The target was a bacterial Imm33-like domain-containing protein. Its binding site spanned several strands and the loops around them, mixing aromatic and other nonpolar side chains with arginines and exposed acidic groups.

Target sequence: MENSPYKEIQMDVCHRFRAPYYDCGWNLKLGISRNVRTGLLPIRGVRTPPENGTSGWYIWAGEEMSQAEDFFVPLHTRHIPHWCKIVIPYLGLAPGWRFIVTPDYEDVWHKDNTEE

The starting design was a helical minibinder of 83 residues: NLTLPESREEEARSQTRRYYARKALNKIRRANPGLTAKKDPGFYDYARRKLLKIYEKDEKLRKYHPTFEEAYRALKRIVKEEQ

This is the structural model for those sequences.
Amino acid sequence: MENSPYKEIQMDVCHRFRAPYYDCGWNLKLGISRNVRTGLLPIRGVRTPPENGTSGWYIWAGEEMSQAEDFFVPLHTRHIPHWCKIVIPYLGLAPGWRFIVTPDYEDVWHKDNTEE
Amino acid sequence: NLTLPESREEEARSQTRRYYARKALNKIRRANPGLTAKKDPGFYDYARRKLLKIYEKDEKLRKYHPTFEEAYRALKRIVKEEQ
Repeated sequence: MENSPYKEIQMDVCHRFRAPYYDCGWNLKLGISRNVRTGLLPIRGVRTPPENGTSGWYIWAGEEMSQAEDFFVPLHTRHIPHWCKIVIPYLGLAPGWRFIVTPDYEDVWHKDNTEE
Repeated sequence: NLTLPESREEEARSQTRRYYARKALNKIRRANPGLTAKKDPGFYDYARRKLLKIYEKDEKLRKYHPTFEEAYRALKRIVKEEQ
């Protein structure tokens, strides 16, 4: 049984950005970079179509993404509060959606609306 | 499932360029909250002047927008998208 206190917050974000709500996959895995634990900002996420027990989320920190094959590690979504709590409100965005956030900044968009 | 689809490096850098331009725009808006593109024909002249001062001091904005004109075009695009 998922603890739905995050569902309401996630639906609020979706409403603010006129985005469809999609379940965050609390008991599924996501890909996350260890650099989110270093204090590096901004925090960014991309949701791809879910596959094989994943939510489709890939989350990392900073201005650039490493091309190293081990840059993203698997993490059960329910462990996100211990890794990167700031992303939780955005995990209800549907596949195709992106975010970039800091304590003082947020931007959310769909891949089809990126630079036309 | 541990790797993103192809072309994600270029997408990430494009998002970083947007991130710094939008942060500059937010700073400009906080300096004069009553002035908006929707209500004020002078908004873009004001924003250009303020952006120039920010551009001179902000190494990250310059790194991702090598010329002031590129930064200003990015700012205008963001403002237009919001209308």

Every structure and outcome described here came from a computational model, and no binding was tested experimentally.

The binder's first helix supplied most of the starting interface, running from target M65 and Q67 past R44 to Y105 and D107. Its N-terminal loop lay against target Y58 and F72 to P74, its third helix met target E63 and E64, and its fourth reached target E115. Each round edited the binder's best version so far, called the parent, and was judged against it.

Round 1 made Y19K/K23L in the first helix. Binder Y19 had rested against target P42, I100 and Y105, and binder K23 against the same Y105. The variant ranked far lower, and the model could not place it reliably on the target. Trading an aromatic ring for a charge on a largely nonpolar patch was a plausible cause, although the effects of the two edits could not be separated.

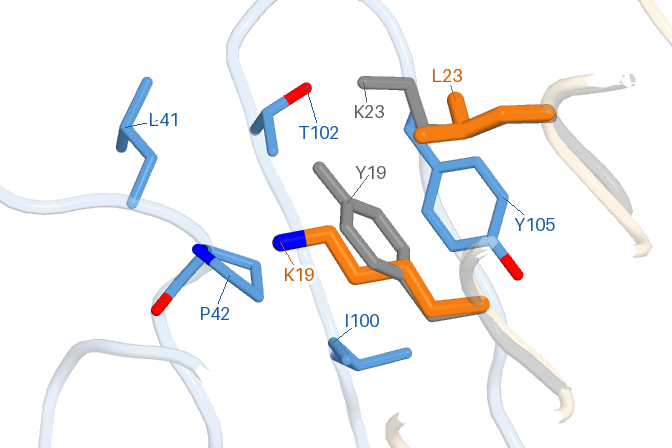
Y19K/K23L is laid onto the parent's pose, with old side chains in gray, new ones in orange, and target L41, P42, I100, T102 and Y105 in blue. These views use one predicted model apiece and draw its polar contacts as dashes; only those that persist from model to model count as bonds in the text.

Round 2 tried K23M alone, replacing the lysine that lay against target Y105. It ranked lower than the parent. Methionine still touched Y105, and binder L2 gained a contact with target G31, so the contacts offered no clear explanation for the drop.

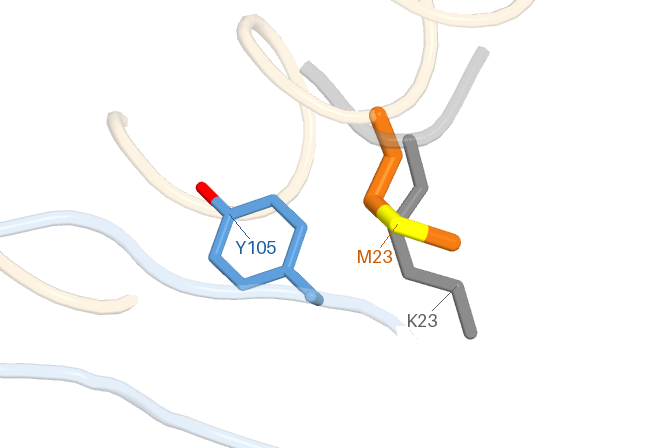
K23M is shown beside target Y105.

In round 3, K23I put a branched nonpolar residue in place of that lysine beside target Y105. The ranking was essentially unchanged, and the parent was kept. Isoleucine preserved the Y105 contact, while binder E9 gained a hydrogen bond to target Q67. A positive charge therefore seemed dispensable at position 23, though it was unclear why isoleucine fared better than methionine.

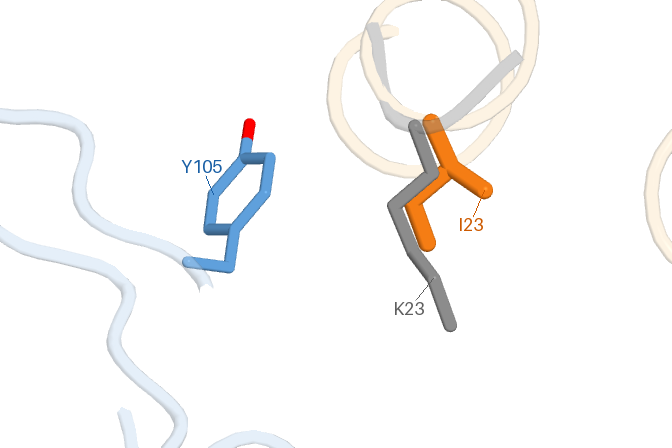
K23I is shown beside target Y105.

Round 4 combined R18Q/R77K. Binder R18, in the first helix, had formed a salt bridge with target D107, and binder R77, in the fourth, had formed one with target E115. This pair ranked far lower and yielded no dependable pose. Glutamine cannot form a salt bridge, whereas lysine keeps the charge, which made R18Q the likelier cause without establishing it.

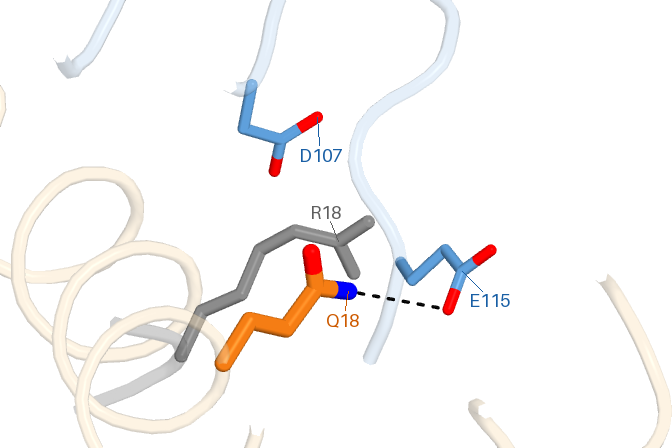
R18Q is shown with target D107 and E115.

Round 5 introduced R22I/Y64N. In the first helix, R22 had lain against target Y105 and D107. In the third, Y64 had leaned on target E63 and hydrogen-bonded to both E63 and E64. The design ranked lower, and its placement on the target was uncertain. Isoleucine removed a positive charge near an acid, and asparagine lacked tyrosine's reach, so either edit could have contributed.

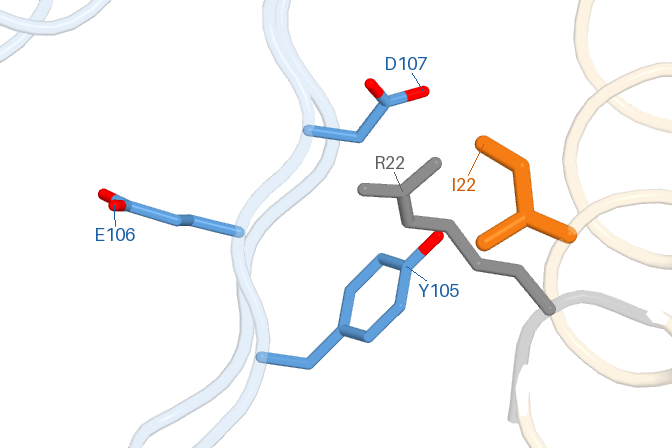
R22I is shown with target Y105, E106 and D107.

Round 6 made the conservative edit R18K at the salt bridge with target D107. The result ranked lower. Lysine kept the bridge, and binder K63 gained one with target E63. However, the backbone of binder A12 lost its hydrogen bond to target R44, and binder T16 no longer nestled against target E63. Charge alone appeared insufficient at position 18, where arginine's longer reach and broad, flat tip may have seated the helix better.

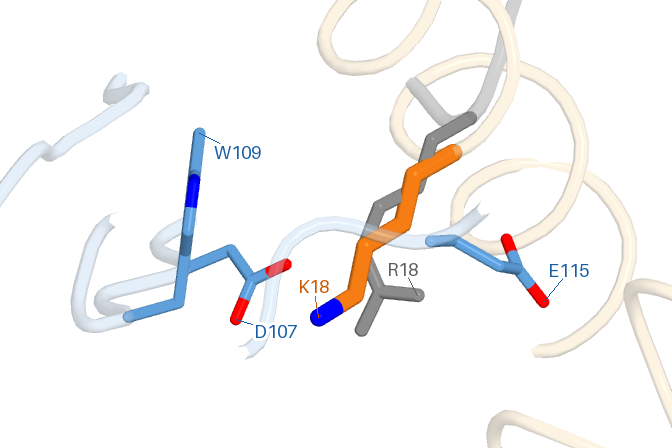
R18K is shown with target D107, W109 and E115.

In round 7, R22E reversed the charge of the residue lying against target Y105 and D107. It ranked far below the parent, with no pose reliable enough to read contacts from. The likely reason was repulsion, since the new carboxylate would have faced a target strand carrying both E106 and D107.

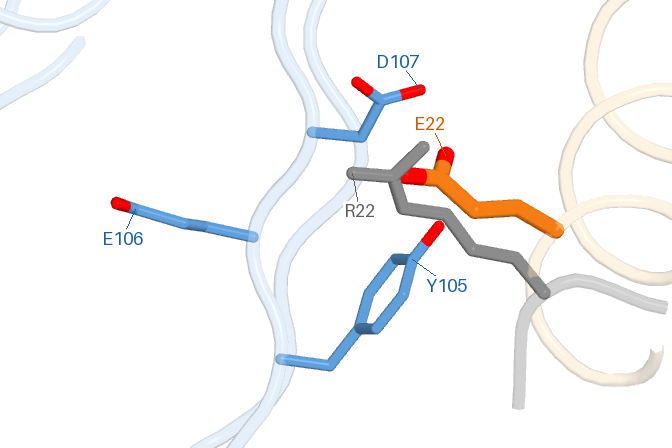
R22E is shown with target Y105, E106 and D107.

Round 8 moved to the binder's N-terminal loop with L2M, where leucine had touched target V73 and P74. Variant and parent ranked about level, and the edit was not carried forward. Methionine lay against target L30, G31, T54, Y58 and P74, and its backbone hydrogen-bonded to that of target F72. The broader contact brought no clear benefit, perhaps because ordering a flexible side chain near a chain end offset the gain.

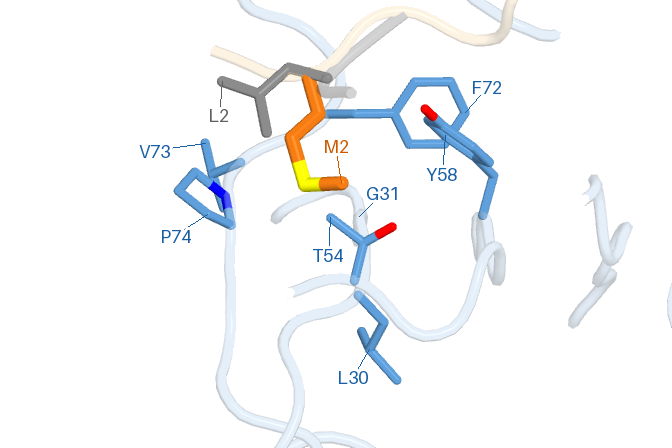
L2M is shown among target L30, G31, T54, Y58, F72, V73 and P74.

Round 9 tried E9D, shortening a glutamate early in the first helix that had rested on target Q67. This ranked lower. Aspartate hydrogen-bonded to Q67 and binder K63 formed a salt bridge with target E63, but the backbone bond from binder A12 to target R44 disappeared. Aspartate retained the negative charge while being less favorable in a helix, which may have outweighed the new contacts.

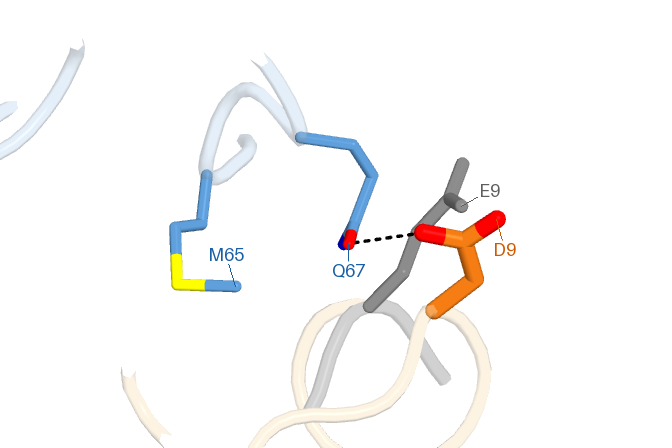
E9D is shown with target M65 and Q67.

Round 10 made E9D/K60R. Binder E9 had touched target Q67, while K60, in the third helix, had lain against target E63 and formed a salt bridge with it. The combination ranked below the parent. Arginine kept the bridge, but D9 had no persistent partner and the binder shifted. Binder L2 picked up target G31 and Y58, and binder P5 reached target V46. Meanwhile, binder A12 lost its bond to target R44, and binder T16 and Y20 lost their packing against target E63. The shift seemed to trade helix contacts for loop contacts. Because E9D had already ranked lower alone, the effect of K60R remained unresolved.

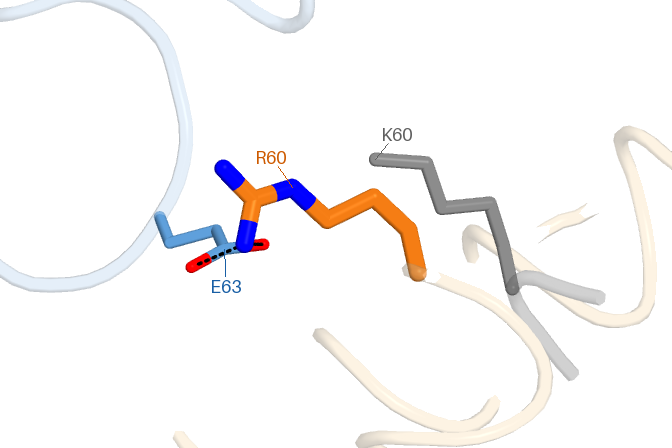
K60R is shown beside target E63.

In round 11, R13P placed proline in the first helix, where arginine had formed a salt bridge with target E64. The design ranked about the same, so the parent stayed. Proline made no lasting target contact, and the pose moved. Binder A12 met target W109 but lost its bond to target R44, binder E11 lost its bridge to target R98, and binder T16 lost its bond to the backbone of target E63. The R13 bridge appeared expendable, but the contacts did not explain why these losses and a helix-disrupting residue were tolerated.

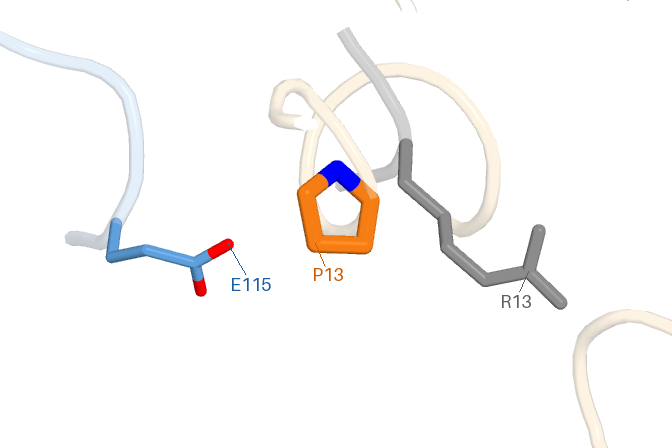
R13P is shown with target E115, with the parent laid onto the new pose.

Round 12 paired R18Y/Y64R, replacing the binder's salt-bridge partner for target D107 and its hydrogen-bond partner for target E63 and E64. The variant ranked far lower, and the model found no trustworthy arrangement for the complex. Losing the charge beside D107 may have mattered, consistent with the other replacements of R18, but the edit at position 64 could also have been responsible.

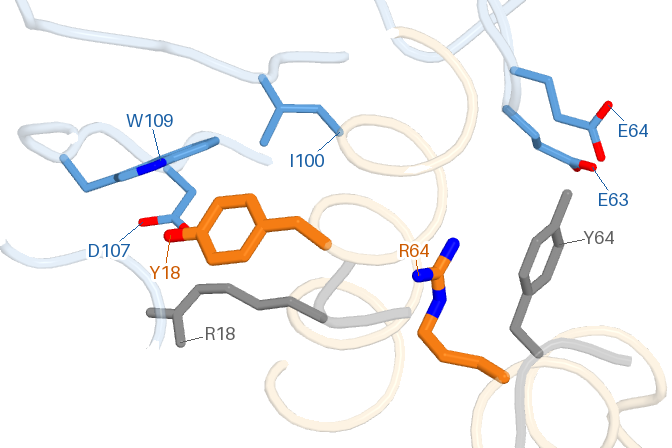
R18Y/Y64R is laid onto the parent's pose, with target E63, E64, I100, D107 and W109.

Round 13 made E11K, reversing the charge of a first-helix residue that had formed a salt bridge with target R98. Its rank was lower than the parent's. Lysine still lay against R98, now bringing like charges together. Replacing an attraction with a repulsion probably accounted for the decline.

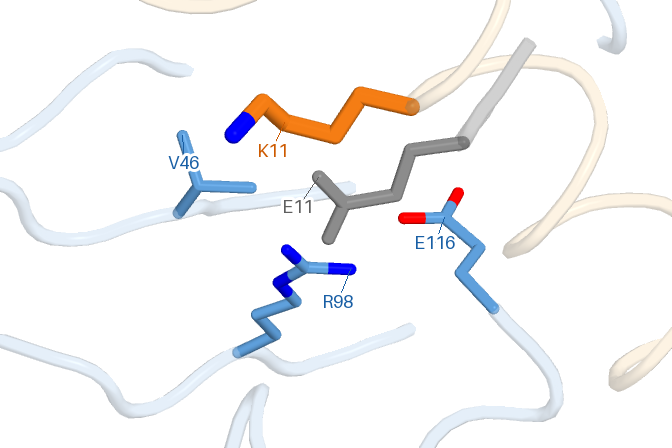
E11K is shown with target V46, R98 and E116.

Round 14 applied the same reversal nearby with E9K, at the glutamate that had rested on target Q67. This design ranked far higher and became the parent. Lysine simply rested on Q67 too, so direct contacts did not explain the gain. Longer-range attraction was one possibility, since the same target loop carried E63 and E64. That reading also fitted the poorer showing of both glutamate and aspartate at this position.

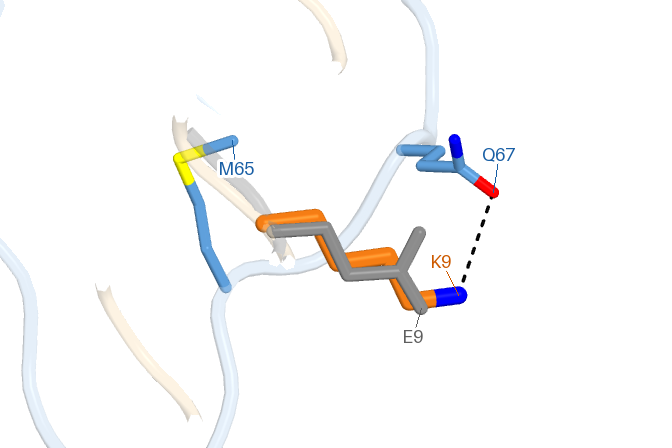
E9K is shown with target M65 and Q67.

Round 15 tried Y19F on the parent carrying K9, removing the hydroxyl from a ring that sat against target P42, I100, T102 and Y105. It probably ranked lower, though the difference was uncertain, and tyrosine was retained. Phenylalanine touched the same residues. The hydroxyl may have suited the polar edge of this patch, but no specific contact showed that.

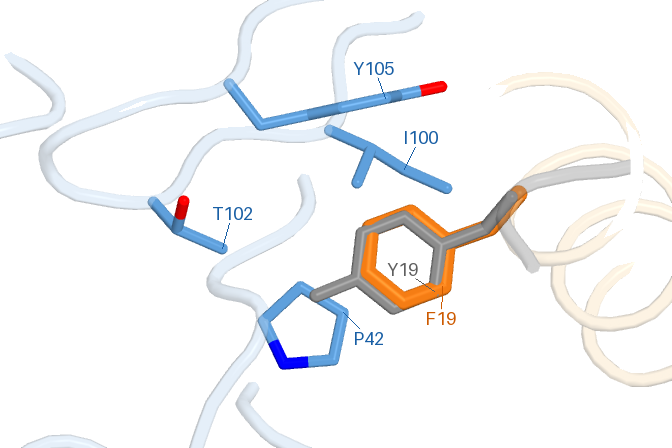
Y19F is shown with target P42, I100, T102 and Y105.

Round 16 combined A12S/T16N in the middle of the first helix. The backbone of binder A12 had hydrogen-bonded to target R44. Binder T16 had bonded to target R44 and the backbone of target E63, while also resting against E63. The pair ranked higher, and both edits were kept. Serine bonded to the backbone of target M65 in place of the old R44 link, and asparagine preserved threonine's hydrogen bonds without its packing. Binder R8 left the like charge of target R98, touched target Q67 and bonded to the backbones of target S66 and A68. Binder L2 lost target V73, and binder R13 lost its bridge to target E64. A better polar fit along the target loop was the likely benefit, although neither edit could be credited alone.

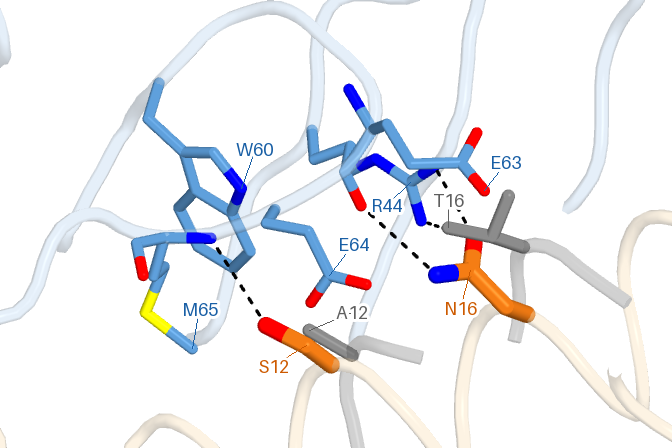
A12S/T16N is shown with target R44, W60, E63, E64 and M65.

The best design overall carried E9K/A12S/T16N, ranked far higher than the start, and had a confidently predicted interface. Its sequence was: NLTLPESRKEESRSQNRRYYARKALNKIRRANPGLTAKKDPGFYDYARRKLLKIYEKDEKLRKYHPTFEEAYRALKRIVKEEQ

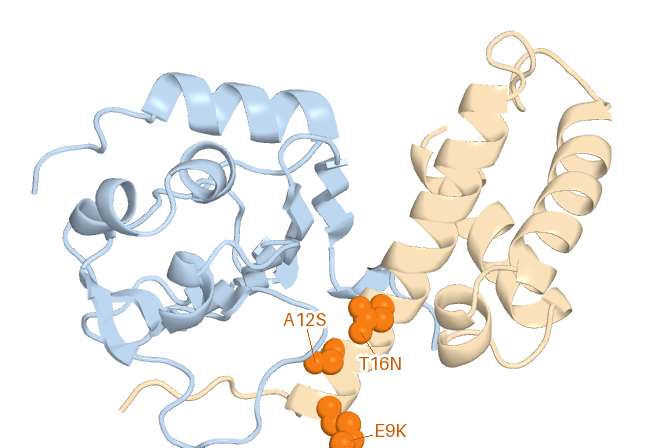
The whole final complex is shown with the target in pale blue, the binder in pale orange, and the side chains changed by E9K/A12S/T16N as orange spheres.

Taken together, the predictions favored a first helix whose chemistry followed the target's local surface. That meant arginines at binder positions 18 and 22 beside target D107, glutamate at 11 facing target R98, and an aromatic ring at 19, probably best as tyrosine, over target P42, I100 and Y105. Along the target loop from E63 to A68, they favored lysine at binder position 9 and the small polar pair S12 and N16. Binder R8 also engaged that loop, Q15 met target R44 and W109, and binder Y20, K60 and Y64 surrounded target E63, though none of these was edited alone. Binder positions 2, 13 and 23 each tolerated a replacement without benefit. The predictions argued against like charges facing target R98 or D107, aspartate at binder position 9, methionine at 23, and replacing R18 even with lysine.